Engineer: The target is bacterial large ribosomal subunit protein uL18: MPKVDRDKRRKIRHKRIRSNIRGTSNKPRVYVKKSNRHIYAQAIDDIHNETIAATSSLSPEIDEEVDNATIENAKKVGSLMASELLEEGYEKIVFDRGGYPYHGQVKALADQMREEGLDF

The starting binder is a nanobody: QVQLQESGGGLVQAGGSLRLSCAASGSIENMLFIGWYRQAPGKQRELLASILLGRYPQYADSVKDRFTISRDNAKNTVYLQINSLKPEDTAVYYCNSVEEVDDDDEEEYWGQGTQVTVSS

In silico complex, binder last:
């Protein structure tokens, strides 16, 4: 049976997503990346090519037992990202699902950011 | 495979400073995570500082005013500047990195550690 190259398909989807969205200094792009072990989020100003904030399930603020990508860890990552952005005065973002389906960990991360007060 | 080697530890008086180095046998430019941990006898290993997604430094609250992480990609080396050292900073300091490999998998690398001893 032919191999399914899921990473290539995801990268193609992400390239298409990126053609339609951009982060700015007032409305940064929050980009999601995940692996079998961890989930990462990065807030980007695409105009100035600057990272405004980043967090992951490897963050010091997340419990030391959070070395797996789970729904719980995705929520914690979303909470930390939202806290950082809100503390710096950002209220609105553009969510970039990274070419992943919008469910599970990706959805949990985004939902938590909305619950913390980010508008998107 | 990447090998990590720490150096720069030693005996130092309280209030002093050290610069720890972590030399990598390969490129560190595209690591998902590069971090410094420490472990004191009888304690859990704790994350002190990291560079997330190649760009974003993070610090544990306990050290954020005293420690600074940096890197030199041309030398494949990560540094931890540790200032205003206290006896409770006595520990083995470890370098760690996480590299993305095929199909969203990750490889984790650890150094052997370097001893820091802070005398009163």
């Amino acid at each position: 049976m032919p191999k399914v190259d899921r990473d290539k398909r995801r990268k193609i989807r992400h390239k298409r997503i990126r053609s339609n969205i951009r982060g700015t200094s007032n409305k940064p792009r929050v980009y999601v990346k995940k692996s079998n072990r961890h989930i990462y989020a990065q807030a980007i100003d695409d105009i100035h090519n600057e990272t405004i904030a980043a967090t992951s399930s490897l963050s010091p603020e997340i419990d030391e037992e959070v070395d797996n990508a789970t729904i719980e860890n995705a929520k914690k990552v979303g909470s930390l990202m939202a806290s950082e952005l809100l503390e710096e005065g950002y209220e609105k973002i553009v969510f970039d699902r990274g070419g992943y389906p919008y469910h599970g960990q990706v959805k949990a991360l985004a939902d938590q950011m909305r619950e913390e007060g980010l508008d998107f | 495979q990447v090998q990590l080697q720490e150096s720069g530890g030693g005996l130092v008086q309280a209030g002093g400073s050290l610069r720890l180095s972590c030399a990598a046998s390969g490129s560190i430019e595209n690591m998902l995570f590069i971090g410094w941990y420490r472990q004191a006898p009888g304690k859990q290993r704790e994350l002190l500082a990291s560079i997330l997604l190649g760009r974003y430094p993070q610090y544990a609250d306990s050290v954020k005013d005293r420690f600074t992480i940096s890197r030199d990609n041309a030398k494949n080396t990560v540094y931890l500047q540790i200032n205003s050292l206290k006896p409770e900073d006595t520990a083995v300091y470890y370098c760690n990195s996480v590299e993305e490999v095929d199909d969203d998998d990750e490889e984790e690398y650890w150094g052997q550690g370097t001893q820091v001893t802070v005398s009163s």

With both chains numbered sequentially, where does it sit?

Analyst: Its CDR2 lies against target strand residues Y40, Q42 and T51 to S56. Its acidic CDR3 reaches target K33, the S35–N36 loop and helix residue R10. All structures and binding effects here are computed, not measured.

Engineer: The first trial pairs D104E with E107D. Binder D104 has a salt bridge to target R10 and a backbone bond to N36; binder E107 has no steady contact. Would these make a poorer binder?

Analyst: No, it is predicted to be about as good. E104 loses the bridge but keeps the backbone bond, so the bridge seems dispensable. The starting design remains the current lead.

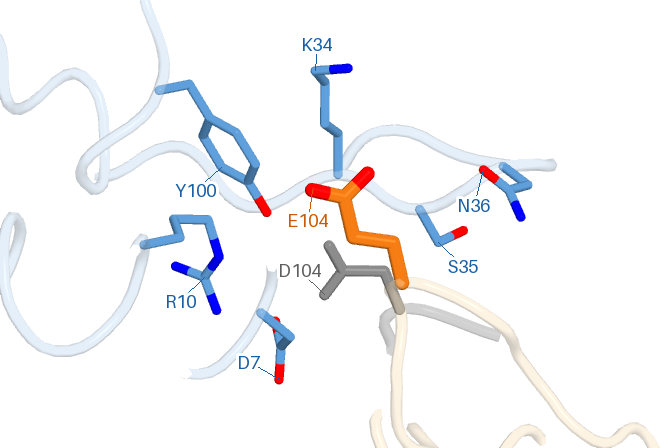
D104E near target D7, R10 and N36, with the old side chain gray, the new one orange and target residues blue. Dashes in these pictures mark polar contacts in a single prediction; a bond that most other predictions lack is treated as absent in the text.

Engineer: Binder F33 rests on target L58, and binder E106 hydrogen-bonds to target S35 and Y40. Do F33I and E106D give better affinity?

Analyst: No, far poorer predicted affinity, with no reliable pose. Both side chains shorten and may fall short of their partners, though either edit could be responsible.

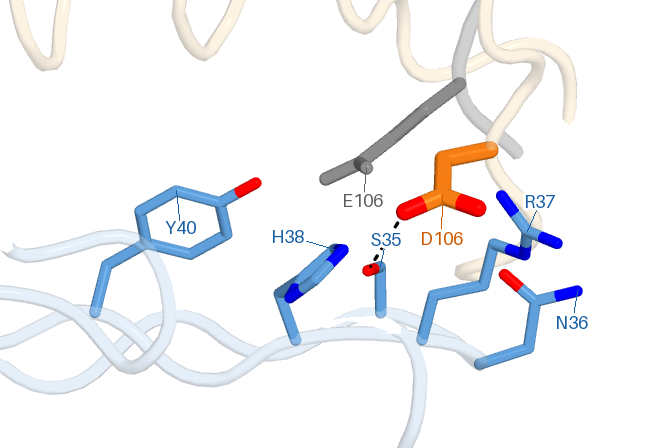
E106D beside target S35, N36 and Y40.

Engineer: Binder Y56 lies on target T51, A53 and A54 and hydrogen-bonds to E84; binder D105 grazes target N36. Could Y56F with D105Y tighten the hold?

Analyst: Yes, the modelled hold is tighter, making this the current lead. F56 gives up the hydrogen bond but adds target I52, while Y105 packs against N36. Binder D103 also gains a bridge to target R10. Added packing may help, but neither edit is isolated.

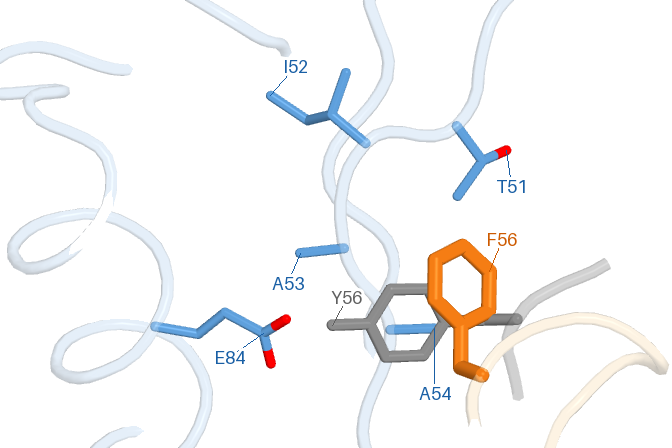
Y56F among target T51 to A54 and E84.

Engineer: Binder Q58 now touches target P60, and D104 bridges to target R10 while sitting near acidic D7. Tell me whether Q58R with D104S gains or loses affinity.

Analyst: It gains predicted affinity and becomes the current lead. R58 forms salt bridges with target E61 and E84, and S104 hydrogen-bonds to D7. Both plausibly suit their acidic neighbours better.

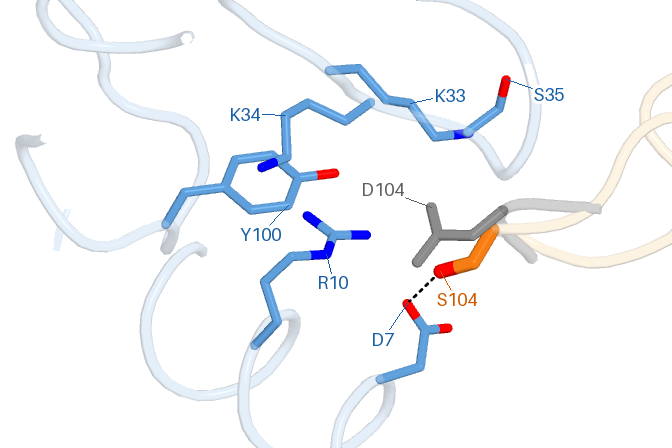
D104S near target D7, R10 and K33.

Engineer: Binder L52 covers target Y40, A54 and T55, and binder E100 bridges to target K33. Gain, loss or no change from L52I with E100H?

Analyst: A large predicted loss. I52 keeps only T55, and H100 loses the bridge. Earlier branching probably fits this strand surface badly, and a mostly neutral histidine offers lysine little attraction.

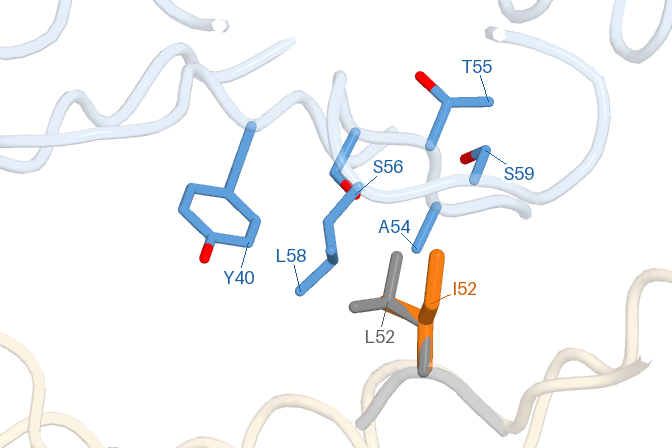
L52I against target Y40, A54 and T55.

Engineer: Binder E99 has no steady contact; S104 bonds to target D7 and the N36 backbone. Is the E99I, S104E variant a weaker or stronger partner?

Analyst: Neither, by prediction. I99 makes no lasting contact, and E104 keeps the backbone bond despite a like charge at D7. That bond may matter more than the side chain.

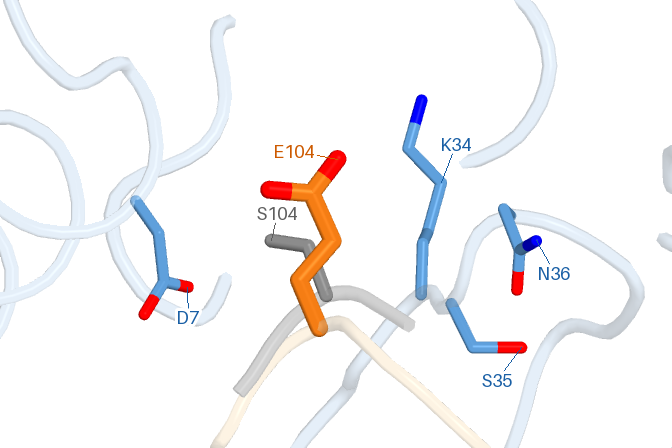
S104E beside target D7 and N36.

Engineer: Suppose I28L and E99I were present, at binder positions with no steady target contact. Would binding be poorer?

Analyst: No, it is expected to be about as good. Neither new residue engages the target, which probably explains it.

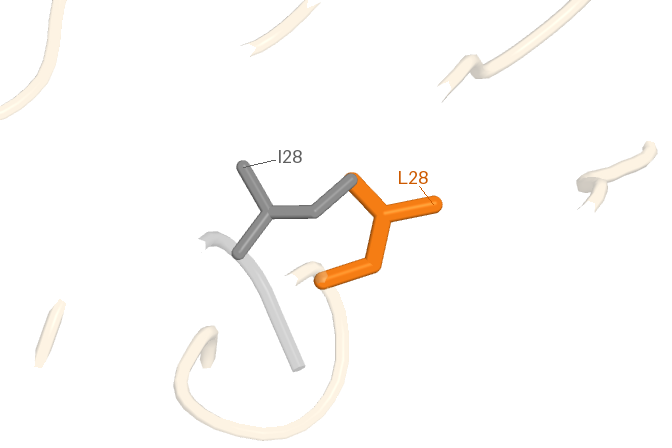
I28L, with no target residue close enough to draw.

Engineer: Binder L32 touches target Y40, and F56 covers target T51 to A54. Do L32M and F56Y improve on the current lead's affinity?

Analyst: No, computed affinity is far poorer. M32 still touches Y40. Y56 bonds to the T51 and I52 backbone but loses A54, and binder D103 loses its links to target K11 and K33. The hydroxyl may shift the ring unfavourably, though L32M could contribute.

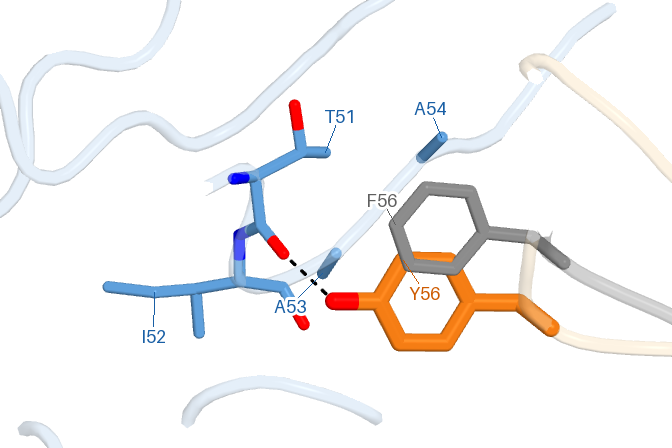
F56Y against target T51 to A54.

Engineer: Binder L53 leans on target Q42, and binder D103 bridges to target R10 and K11. Could L53A with D103K tighten the hold?

Analyst: No, the predicted hold is looser. A53 only brushes the target, and K103 loses both bridges. A positive charge presumably suits this basic helix poorly, and alanine offers less packing surface.

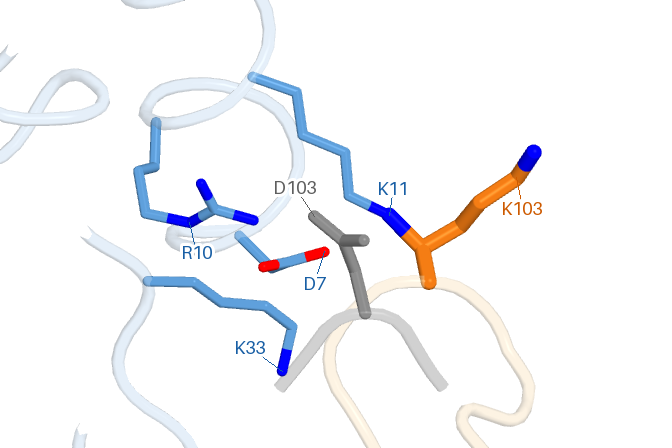
D103K near target D7, R10, K11 and K33.

Engineer: Binder F33 sits on target L58, while binder D102 has no steady partner. Does F33M with D102N gain or lose affinity?

Analyst: It loses affinity in the prediction. M33 scarcely reaches L58, N102 finds no partner, and binder L52 slips off target Y40. A flexible methionine may replace the broad ring poorly.

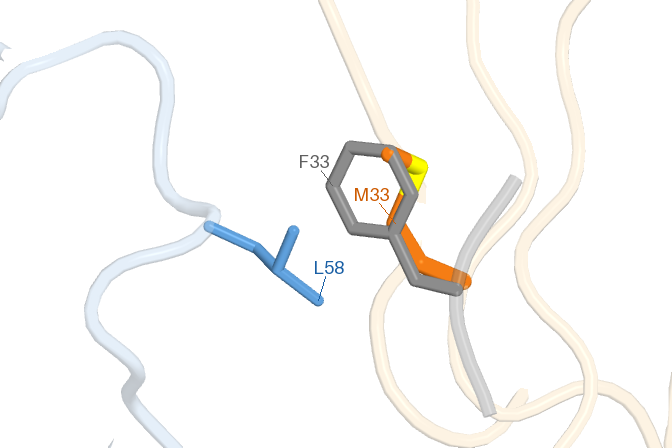
F33M beside target L58.

Engineer: Binder E100 pairs with target K33, and E106 bonds to target S35, N36 and Y40. Gain, loss or no change from E100Y with E106Y?

Analyst: A large computed loss. Y100 touches K33 without a salt bridge, Y106 loses its hydrogen bonds, and binder S104 and Y105 let go of N36. Bulky rings probably displace the loop.

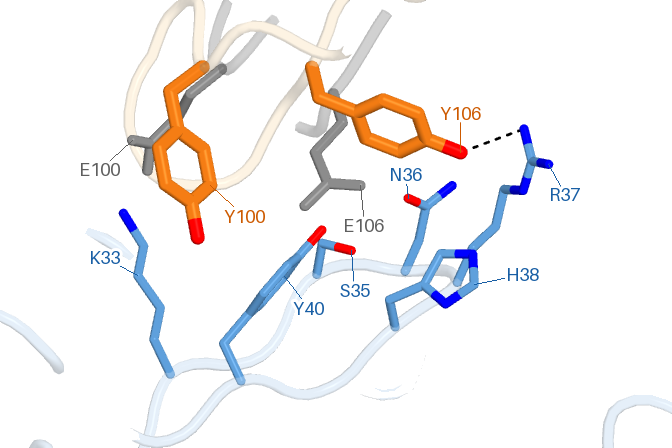
E106Y and E100Y near target K33, S35, R37 and Y40.

Engineer: Binder Y59 skims target P60, and E106 holds target S35, N36 and Y40. Is the Y59L, E106R variant weaker or stronger?

Analyst: Weaker, the prediction suggests. L59 remains peripheral, R106 keeps only the Y40 bond, and the neighbouring N36 contacts vanish again. This suggests glutamate 106 helps seat CDR3, although it never changes alone.

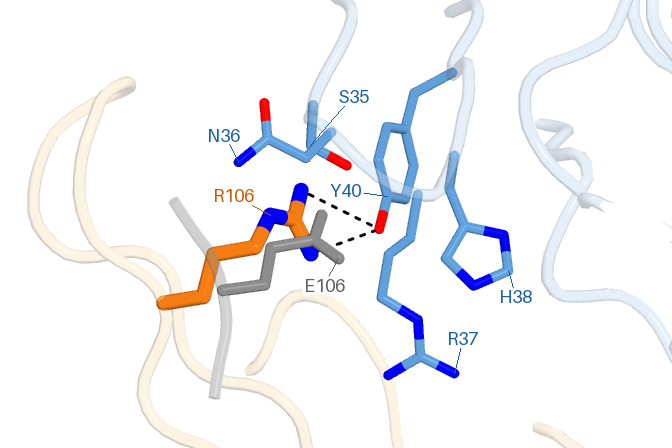
E106R beside target S35, N36 and Y40.

Engineer: Neither binder P57 nor E99 contacts the target steadily. Suppose P57K and E99I were present. Would the binder be poorer?

Analyst: No, it is predicted to be better, and becomes the current lead. Neither new residue has a steady contact, so the interface doesn't explain it. E99I brings no gain in its earlier pairings, which hints at P57K without isolating it.

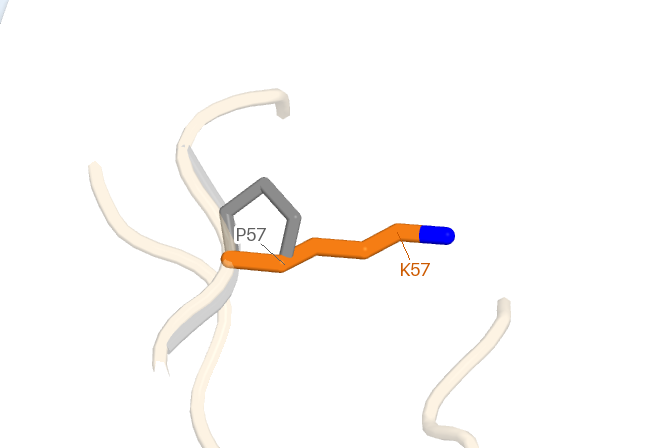
P57K, with no target residue near enough to show.

Engineer: Binder S104 bonds to target D7 and N36, and Y105 rests against N36. Do S104E and Y105D give better affinity?

Analyst: No, about equal predicted affinity. E104 retains the backbone bond, while D105 bonds to N36 and bridges to target K3. These polar contacts may offset the lost ring.

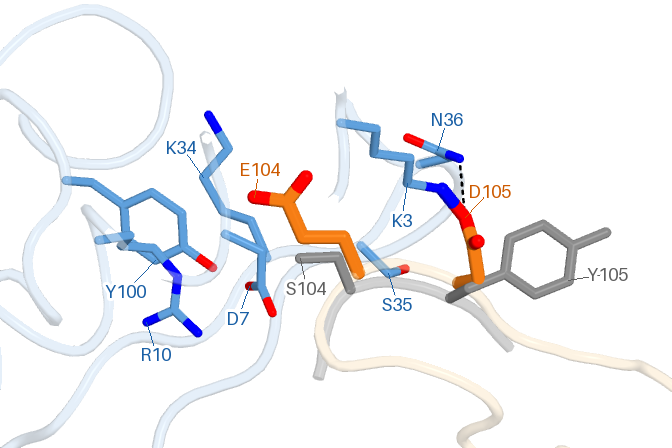
S104E and Y105D near target K3, D7, R10 and N36.

Engineer: Binder L32 meets target Y40, and S104 bonds to target D7 and N36. Could L32R with S104D tighten the hold?

Analyst: No, the modelled hold stays similar. R32 keeps Y40 but approaches positive target K33; D104 bridges to R10 and K33 but neighbours negative D7. Attraction and repulsion may cancel.

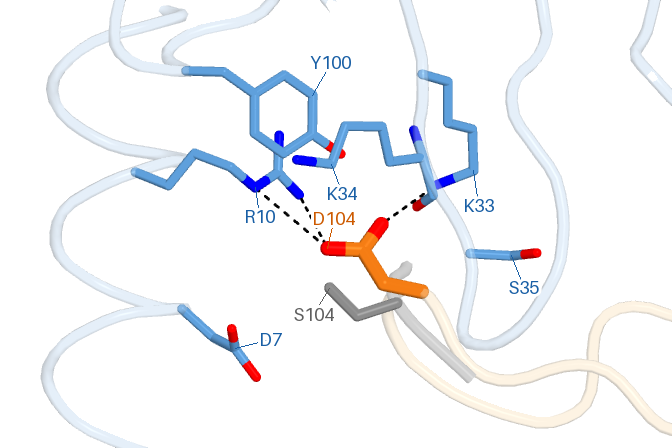
S104D among target D7, R10 and K33.

Engineer: Binder R58 bridges to target E61 and E84 and lies against P60 and L80; binder V98 grazes target Y40 and L58. Tell me whether R58Y with V98A gains or loses affinity.

Analyst: It loses heavily in the prediction, with no dependable pose. Tyrosine cannot form those salt bridges, a likely cause, though V98A may also disturb the loop.

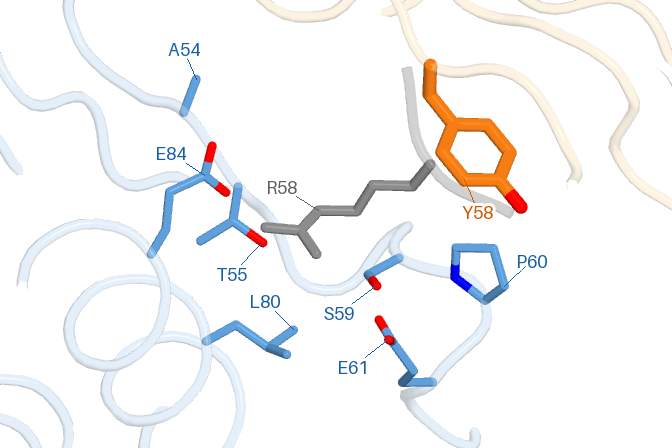
R58Y near target P60, E61, L80 and E84.

Engineer: Binder L52 lies over target Y40, A54 and T55, and F56 over T51 to A54. Gain, loss or no change from L52N with F56W?

Analyst: A large predicted loss, and the pose is too uncertain to read. Asparagine may be too polar for this patch, or tryptophan too large.

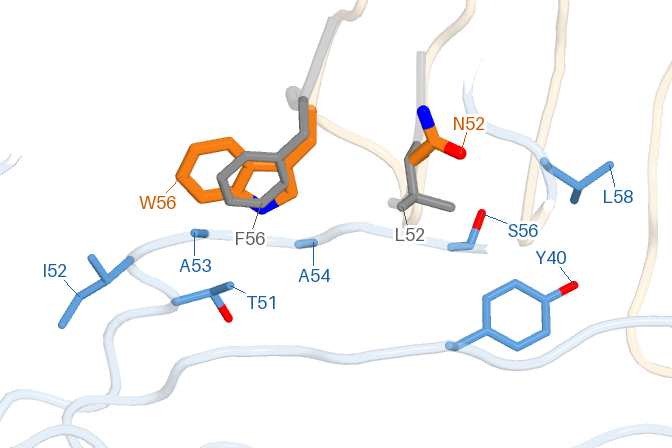
F56W and L52N beside target Y40 and T51 to A54.

Engineer: Which design comes out best overall?

Analyst: The one carrying Y56F, P57K, Q58R, E99I, D104S and D105Y. It is predicted to bind far better than the start, with a confidently modelled interface: QVQLQESGGGLVQAGGSLRLSCAASGSIENMLFIGWYRQAPGKQRELLASILLGRFKRYADSVKDRFTISRDNAKNTVYLQINSLKPEDTAVYYCNSVIEVDDSYEEEYWGQGTQVTVSS

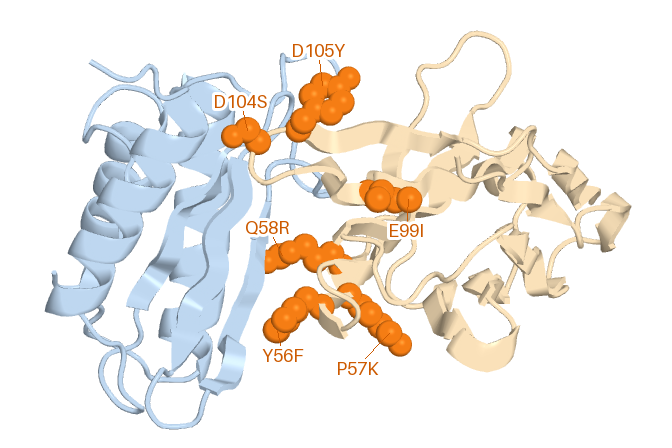
The whole final complex, with the target pale blue, the binder pale orange and side chains changed from the start as orange spheres.

Engineer: What does this target want from a binder?

Analyst: Allowing for the paired edits, the predictions favor hydrophobic side chains of particular shapes: binder L52 and F56 on the target's strands, F33 on L58, and probably L53 on Q42. They favor matched charges, with binder R58 facing target E61 and E84, E100 facing K33, and D103 facing R10 and K11. Binder E106 supplies hydrogen bonds around target S35 and Y40. Position 104 accepts serine or either acid, keeping its backbone bond, and 105 accepts tyrosine or aspartate. The predictions argue against reshaping residues 33, 52 and 56, removing those matched charges, or putting a shorter, aromatic or positive side chain at 106.